Mutations in an antibody Fv modelled against a stress-response A/B barrel protein

The Fv covers a surface formed by two helical stretches, a strand and neighboring loops, where charged side chains lie among hydrophobic ones. The target is a stress-response A/B barrel domain-containing protein from Alphaproteobacteria. All structures and binding changes described here are computed, not measured.

Target sequence: MPQKIKHCVYMQFKPQYSAAERHAILQQLADLKPIMTGFLSIEFGENLDCENKSDCNAGFVIDFASEADLQNYANHPEHQKIGSQLVEMSVGGADGIMVFDLAIE

Starting design: VH: EVQLVESGGGLVQPGGSLRLSCAASEFTISSYSMSWVRQAPGKGLEWVSVIFATGLIDYADSVKGRFTISRDNSKNTLYLQMNSLRAEDTGVYYCARSNRGYFLYWGQGTLVTVSS VL: DIQMTQSPSSLSASVGDRVTITCQASQDIYESLNWYQQKPGKAPKLLIFDADKLYTGVPSRFSASGSGTDFTFTISSLQPEDIATYYCHQDLDLPFTFGQGTRLEIK

Modelled complex:
Amino acid sequence: MPQKIKHCVYMQFKPQYSAAERHAILQQLADLKPIMTGFLSIEFGENLDCENKSDCNAGFVIDFASEADLQNYANHPEHQKIGSQLVEMSVGGADGIMVFDLAIE
Amino acid sequence: EVQLVESGGGLVQPGGSLRLSCAASEFTISSYSMSWVRQAPGKGLEWVSVIFATGLIDYADSVKGRFTISRDNSKNTLYLQMNSLRAEDTGVYYCARSNRGYFLYWGQGTLVTVSS
Amino acid sequence: DIQMTQSPSSLSASVGDRVTITCQASQDIYESLNWYQQKPGKAPKLLIFDADKLYTGVPSRFSASGSGTDFTFTISSLQPEDIATYYCHQDLDLPFTFGQGTRLEIK
């Protein structure tokens, strides 16, 4: 059985982007589910940062059926368009976005 | 409250055309995935078409090439242009807004009857 | 395309009965399965999403379980207002597909 992956992505949205604009870009990622094989689910939201430990103010988690499915998503042109917008909207650009790919049993 | 109101259904002959509208309120239509779902009399639900927030579009094979989904963001309205209509297209047509895949909000439906 | 098969096609039960409806997918859809209620002359209404999550405001007598290909929807104690047709729906892949429906009637 291929190993499921949690693709965890956290960012600090720049202050000029409203809650509505932040939601809209994350919703565009959610729309990729039915067009990408192995994209099983997405959850997203604001970072409450209850312990004051992070500069990231938002994030999302996507469940993939396998590492190969994650790689196909990462290379997909529709994801790359959305990713470019996320990079522009994030403090530190690509270097400011934290990514964790957790191999789940 | 979020509302979806379909209009434009009616009686039409085979080979004819019809344009359905779905007026949305309390949300911006271009920020969500929007679908048309139909139901023939006494039958089950059949997904027809989607337009994603990104503008990507897809269709069920049974309508591909004959139906065109679109939206007018200035009017906050979804459309379904139906051409080359067939008897099997008869049914109630619902517009629905997707929330992460599932159809959370539905309109009341508009009846399309394709008959000689 | 992913085919969804519901059982039974129709069912008659008494108020207070436990009602069970099943849905089978033609391939693994993980937890990407939703349940809708449709009353005569009305639009469908979401009850359960992601296989087992009850939507806000839906009575607790409704529940569901399953993953993969086999899914179950349960009404723990049937009420008169539960007369409807129930549909499962997969949202993993396009085209989105529904089961054929289960018509539930009161004896």

HC and LC mark residues of the binder's heavy and light chains, and numbering is sequential along each chain. Initially, the HC CDR2 loop lies against target Gln28, Asp31, Pro34, Ile35 and Glu78, while LC Asp91 forms a salt bridge with target Lys33. Each design is compared with its parent, the best design up to that point.

(1) The variant with HC phenylalanine 52 to asparagine, in CDR2, is predicted to bind far less tightly than the parent. The parent's ring rests on target Asp31, Pro34 and Ile35, whereas the variant cannot be placed reliably on the target. A small polar amide probably cannot replace the broad nonpolar face that covers this helix.

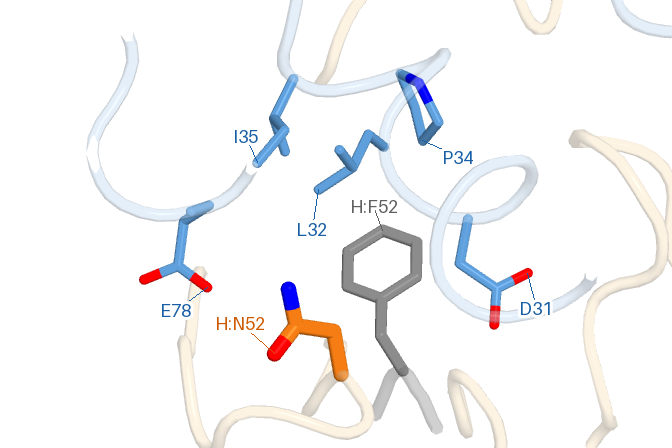
HC phenylalanine 52 to asparagine near target Asp31, Pro34 and Ile35, with the old side chain gray, the new one orange and target residues blue. Only one of the repeated predictions is pictured each time, with dashes for its possible hydrogen bonds; the text counts only contacts that most of the models share.

(2) According to the prediction, HC leucine 56 to tyrosine, in CDR2, makes binding far worse. Leucine lies against target Glu78, and with tyrosine no dependable complex emerges. The larger, rigid ring may fit poorly in the space that leucine occupies.

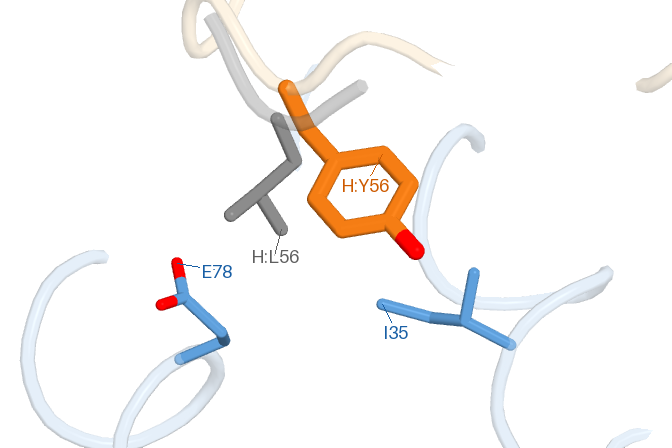
HC leucine 56 to tyrosine, with target Ile35 and Glu78.

(3) For HC serine 33 to glycine, in CDR1, the computed verdict is neutral, and the parent is retained. Both residues only graze target Asp31, which suggests that the hydroxyl contributes little in this parent.

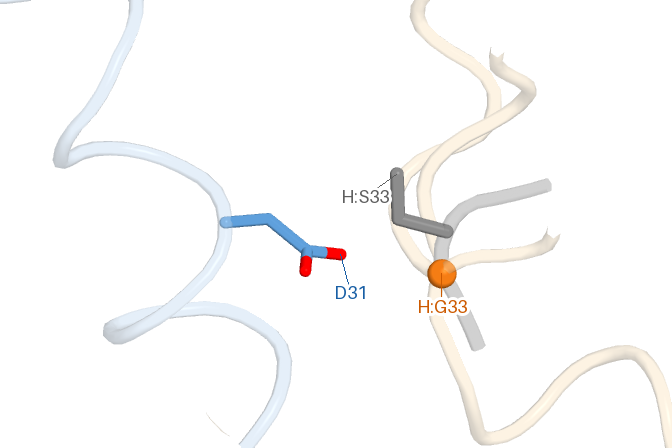
HC serine 33 to glycine, with target Asp31.

(4) Taken alone, HC aspartate 58 to leucine, in CDR2, is expected to tighten binding, and this design becomes the parent. Aspartate has no stable target contact, while leucine lightly touches target Ile35, a hydrophobic neighbor that plausibly suits it better than it suits a carboxylate. Elsewhere, HC Ser31 and Ser33 gain backbone hydrogen bonds to target Gln28 and Asp31, respectively, and HC Tyr32 meets target Ala24. In exchange, HC Ala53 loses its backbone bond to target Asp31, and packing is lost between HC Phe52 and target Pro34 and between LC Leu92 and target Leu40. The benefit may owe as much to this resettling as to the leucine's own contact.

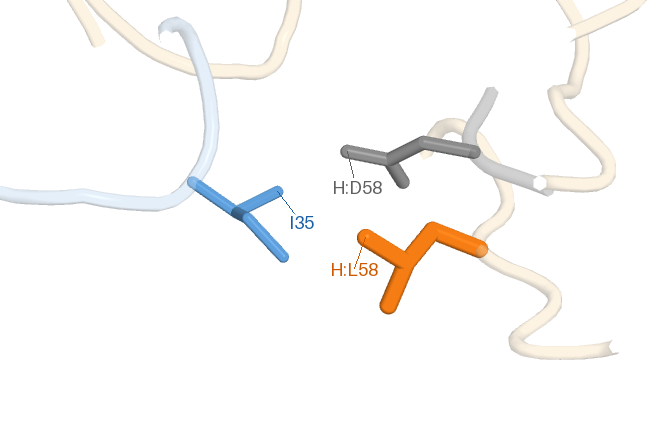
HC aspartate 58 to leucine, with target Ile35.

(5) Following mutation of LC leucine 92 to tyrosine, in CDR3, the Fv is predicted to bind more tightly, and the mutation is carried forward. Leucine only brushes target Lys33, Pro34, Phe39 and Leu40. Tyrosine settles against target Gly38 and hydrogen-bonds to its backbone. Glycine leaves the main chain of a loop accessible, which probably suits a flat ring tipped with a hydroxyl. LC Tyr30 also gains contact with target Ala65, while HC Tyr32 leaves target Ala24.

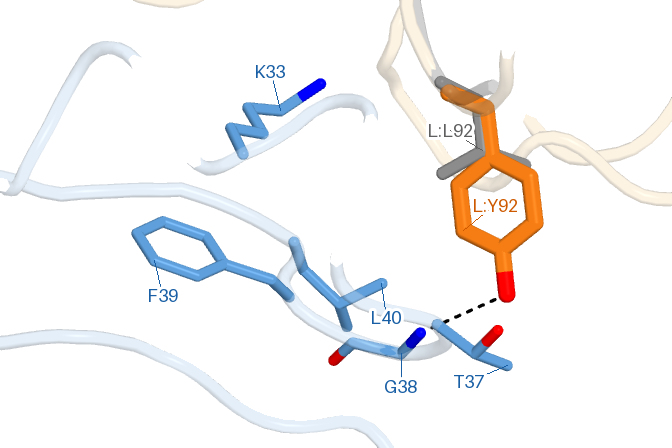
LC leucine 92 to tyrosine, with target Lys33, Gly38, Phe39 and Leu40.

(6) The variant with HC leucine 56 to alanine is modelled as binding far less tightly than the parent. Leucine still lies against target Glu78 in the parent, but the variant has no trustworthy placement. Since both a smaller side chain and a larger aromatic one fare badly, the site appears to depend on leucine's size and shape.

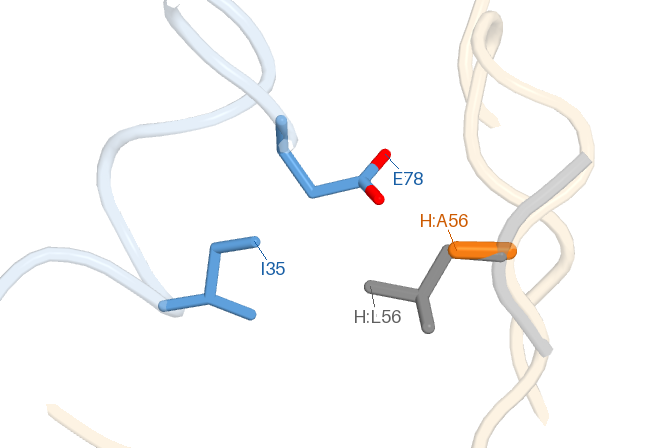
HC leucine 56 to alanine, overlaid on the parent's pose, with target Ile35 and Glu78.

(7) According to the prediction, HC threonine 54 to isoleucine, in CDR2, gives much worse binding than the parent. Threonine hydrogen-bonds to target Glu78 and sits against Lys81 and Ile82 of the same helix. Isoleucine contacts target Glu78 and Ile82 but cannot form that bond. Also lost are the backbone bonds from HC Ser31 to target Gln28 and from LC Leu94 to target Pro34, and the packing of LC Tyr92 on target Gly38. Both side chains are beta-branched, so the likely cause is the exchange of a hydroxyl for nonpolar bulk beside a carboxylate.

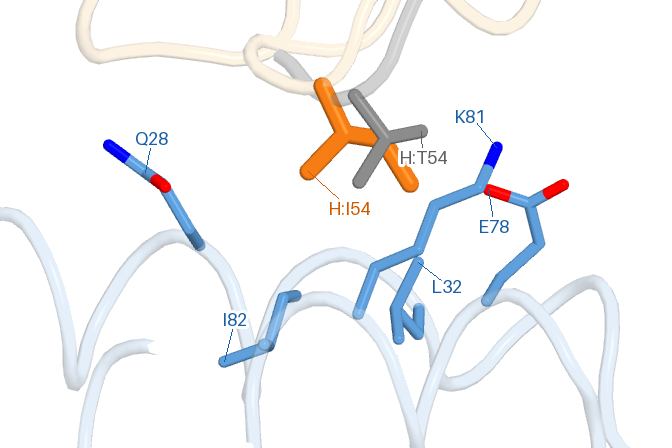
HC threonine 54 to isoleucine, with target Glu78, Lys81 and Ile82.

(8) For LC serine 32 to alanine, in CDR1, the computed verdict is strongly unfavorable. Serine hydrogen-bonds to target Lys33, which alanine scarcely reaches, and LC Tyr92 no longer rests on target Gly38. The mutation removes only a hydroxyl, so a polar partner for this lysine appears important.

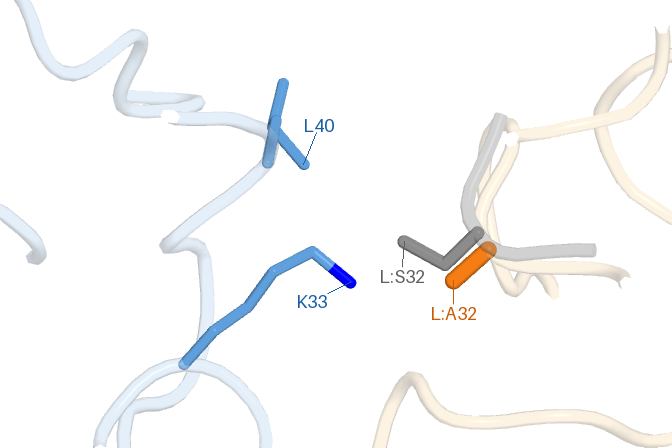
LC serine 32 to alanine, with target Lys33 and Leu40.

(9) On its own, HC leucine 104 to glutamate, in CDR3, is expected to tighten binding greatly, and this design becomes the parent. Neither residue makes a lasting contact with the target. Elsewhere, HC Thr54 loses contact with target Lys81, and the backbone bonds from HC Ser31 to target Gln28 and from LC Leu94 to target Pro34 disappear. The contacts do not explain the gain, although an indirect effect on the loop's conformation is possible.

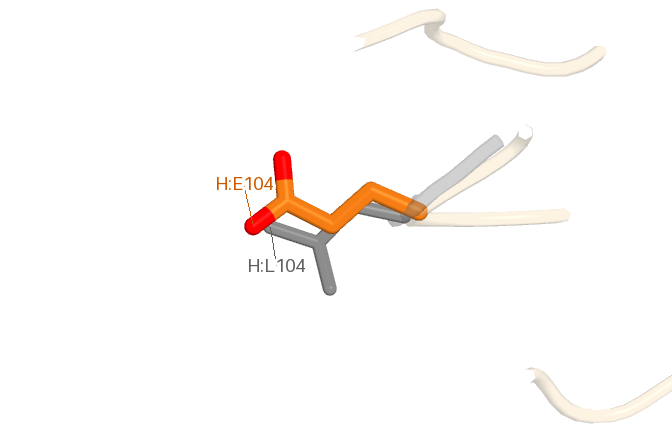
HC leucine 104 to glutamate, with no target residue near enough to be drawn.

(10) Following mutation of HC tyrosine 32 to threonine, in CDR1, predicted binding is about the same, and the parent is kept. Tyrosine lies against target Gln27, whereas threonine only skims target Asp31. HC Ser33 loses its backbone bond to target Asp31, and HC Phe52 its contact with target Leu32. The ring and these contacts thus seem dispensable in this setting.

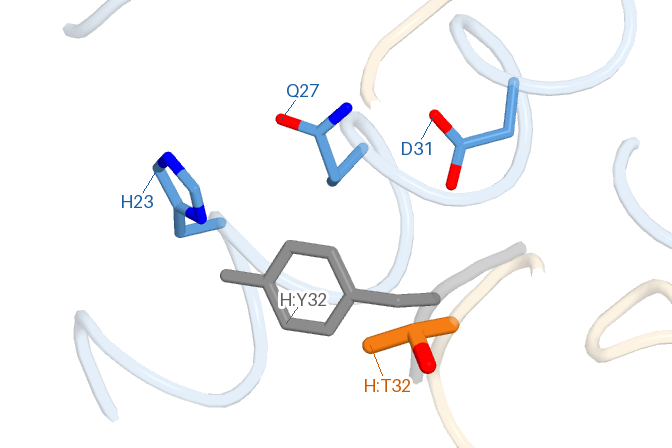
HC tyrosine 32 to threonine, with target His23, Gln27 and Asp31.

(11) The variant with HC glycine 101 to tyrosine, in CDR3, is predicted to bind far less tightly than the parent. Glycine makes only glancing contact with target Pro34, while tyrosine lies along target Lys33 and hydrogen-bonds to the backbone of target Ile42. HC Phe52 also gains contact with target Pro34. However, CDR1 is repositioned: HC Ser31 meets target Ala24, HC Tyr32 moves from target Gln27 to His23, and HC Ser33 loses its packing and backbone bond with target Asp31. The new contacts apparently fail to repay this displacement.

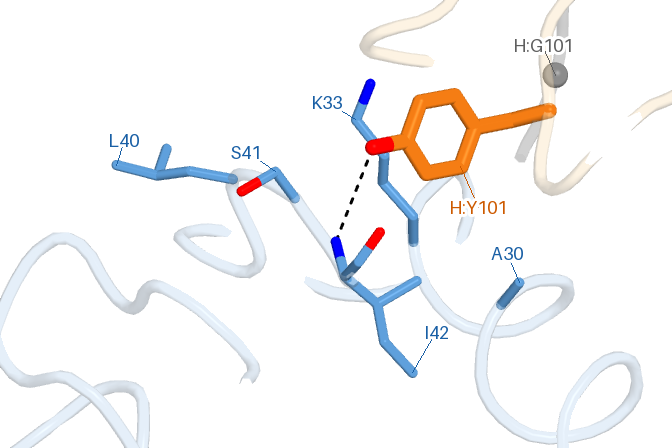
HC glycine 101 to tyrosine, with the parent overlaid on the variant's pose near target Ala30, Lys33, Leu40 and Ile42.

(12) According to the prediction, HC glycine 101 to serine gives far worse binding than the parent. A faint contact with target Lys33 replaces the one with Pro34. HC Ser31 and Tyr32 again shift to target Ala24 and His23, and HC Ser33 trades its packing and backbone bond with target Asp31 for a side-chain hydrogen bond. Similar disturbance from small and large residues suggests that the loop needs glycine's compactness or backbone freedom.

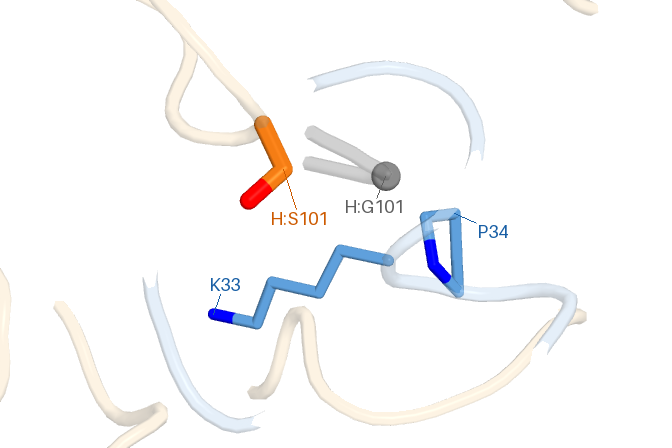
HC glycine 101 to serine, with target Lys33 and Pro34.

(13) For HC tyrosine 32 to aspartate, the modelled verdict is unfavorable. The ring's contact with target Gln27 gives way to a carboxylate close to target Asp31. HC Ser33 loses its backbone bond to that residue, although LC Leu94 regains its bond to target Pro34. Because threonine is tolerated here despite also losing the ring and the HC Ser33 bond, charge repulsion is the likelier cause.

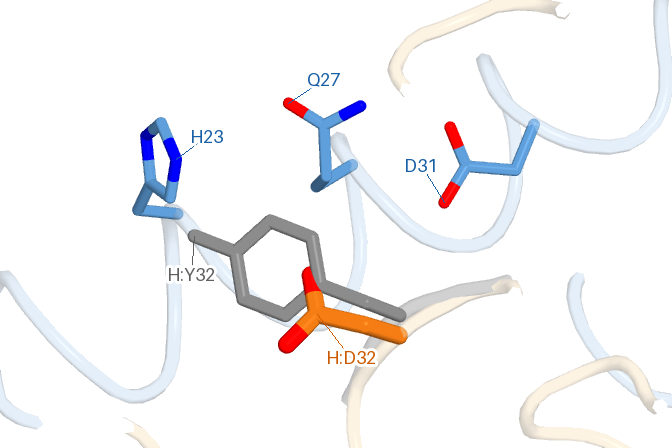
HC tyrosine 32 to aspartate, with target His23, Gln27 and Asp31.

(14) Taken alone, LC tyrosine 30 to phenylalanine, in CDR1, is expected to leave binding about the same, and it is not carried forward. Either ring covers target Leu40 and Ala65, so the hydroxyl seems to add little on this nonpolar patch.

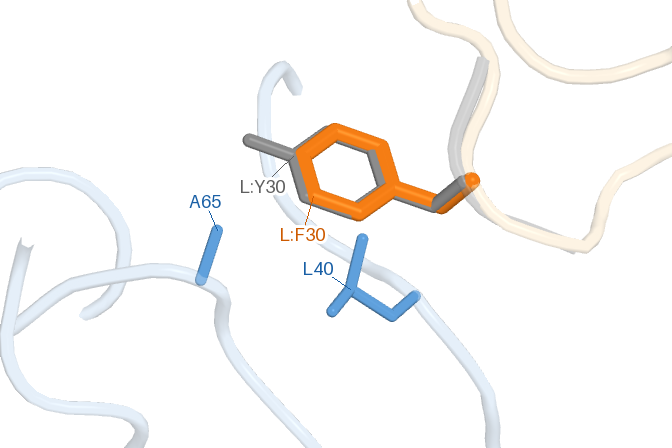
LC tyrosine 30 to phenylalanine, with target Leu40 and Ala65.

(15) Following mutation of HC arginine 100 to glutamate, in CDR3, the Fv is predicted to bind less tightly. Glutamate preserves the packing against target Ala30 and Ile42 and the backbone bond to target Asp31, but loses arginine's hydrogen bond to the target Ile42 backbone. A guanidinium group can donate to a main-chain carbonyl and a carboxylate cannot, which may account for the decline.

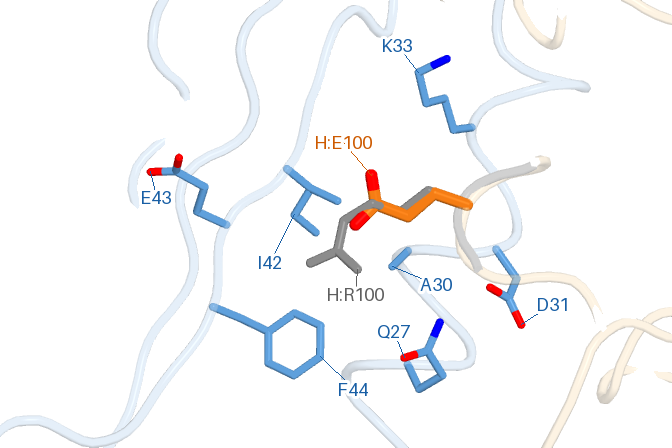
HC arginine 100 to glutamate, with target Ala30, Asp31, Ile42 and Glu43.

(16) The variant with HC asparagine 99 to arginine, in CDR3, is computed to bind far less tightly than the parent. Asparagine hydrogen-bonds to target Gln27, while the variant's position on the target is too uncertain to assign contacts. A long, charged side chain may not fit where the short amide does.

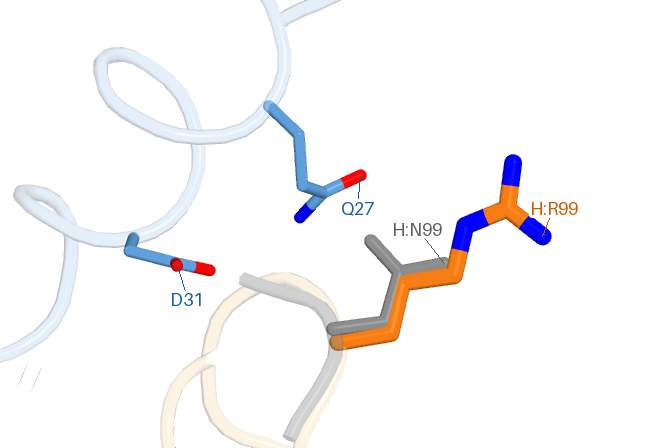
HC asparagine 99 to arginine, with target Gln27 and Asp31.

(17) According to the prediction, HC arginine 100 to serine gives worse binding than the parent. Only the backbone bond to target Asp31 survives, without the packing on target Ala30 and Ile42 or the bond to the latter's backbone. Serine and glutamate both lack that last bond, which supports a role for arginine as a long-reaching donor.

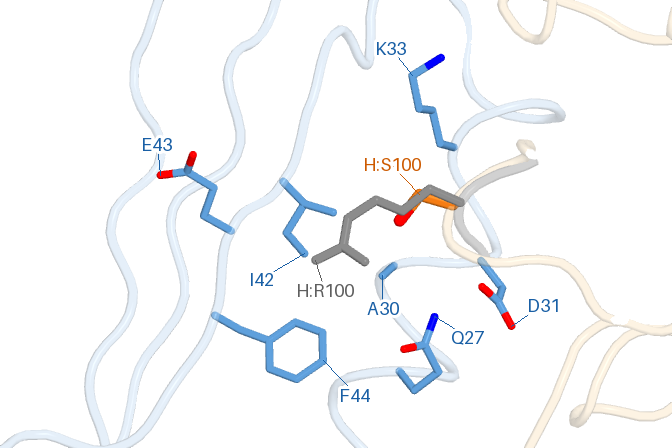
HC arginine 100 to serine, with target Ala30, Asp31 and Ile42.

(18) For LC serine 32 to asparagine, the computed verdict is neutral, and the parent is retained. Asparagine keeps the hydrogen bond to target Lys33 and adds one to the target Leu40 backbone, while HC Arg100 gains a backbone bond to target Lys33. Together with the alanine result, this suggests that the existing bond to the lysine matters and that further bonds bring little net benefit.

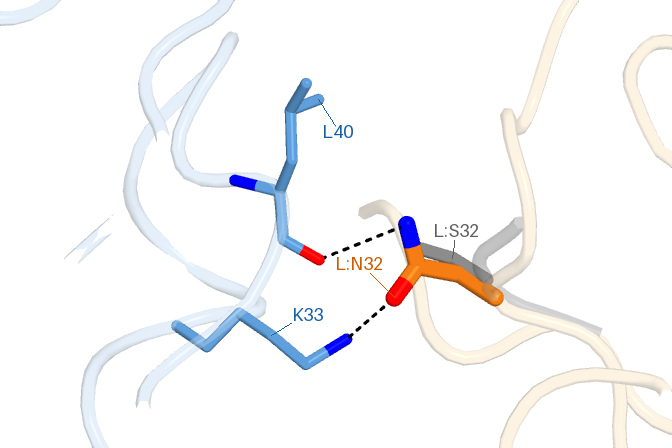
LC serine 32 to asparagine, with target Lys33 and Leu40.

The best design overall is design 9, which combines HC aspartate 58 to leucine, LC leucine 92 to tyrosine and HC leucine 104 to glutamate. It is predicted to bind far better than the starting design, and its interface is modelled with confidence.

Final design: VH: EVQLVESGGGLVQPGGSLRLSCAASEFTISSYSMSWVRQAPGKGLEWVSVIFATGLILYADSVKGRFTISRDNSKNTLYLQMNSLRAEDTGVYYCARSNRGYFEYWGQGTLVTVSS VL: DIQMTQSPSSLSASVGDRVTITCQASQDIYESLNWYQQKPGKAPKLLIFDADKLYTGVPSRFSASGSGTDFTFTISSLQPEDIATYYCHQDYDLPFTFGQGTRLEIK

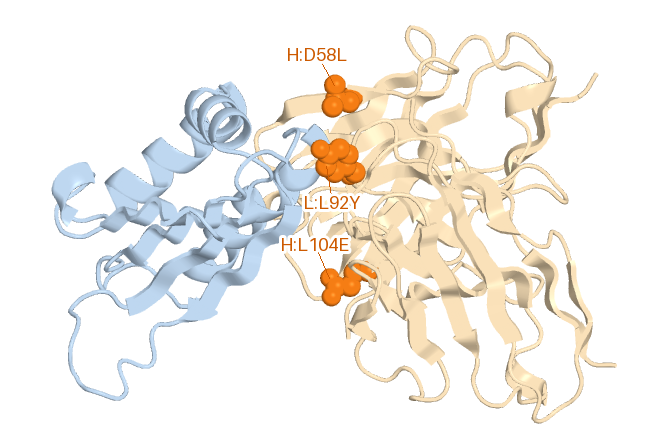
The whole final complex, with the target pale blue, the binder pale orange and the side chains that differ from the start as orange spheres.

On this target, the predictions favor nonpolar cover around Pro34 and Ile35, with an aromatic ring at HC 52 and leucine rather than aspartate at HC 58. LC Leu94 and Phe96 also sit there, although neither is varied. At target Glu78, the preferred pair is a hydroxyl-bearing threonine at HC 54 and a leucine at HC 56. Target Lys33 is best met by serine or asparagine at LC 32, alongside the untested salt bridge from LC Asp91. The target's loops accommodate rings, namely tyrosine at LC 92 and either tyrosine or phenylalanine at LC 30. In HC CDR3, the predictions favor a short amide at 99, arginine at 100, glycine at 101 and, for reasons the contacts do not reveal, glutamate at 104.

The predictions disfavor an acidic residue at HC 32 beside target Asp31, nonpolar replacements for the hydroxyls at HC 54 and LC 32, marked size changes at HC 56, and added bulk at HC 99 or 101. Additional contacts are not enough in themselves to improve predicted binding, particularly when they displace a neighboring loop.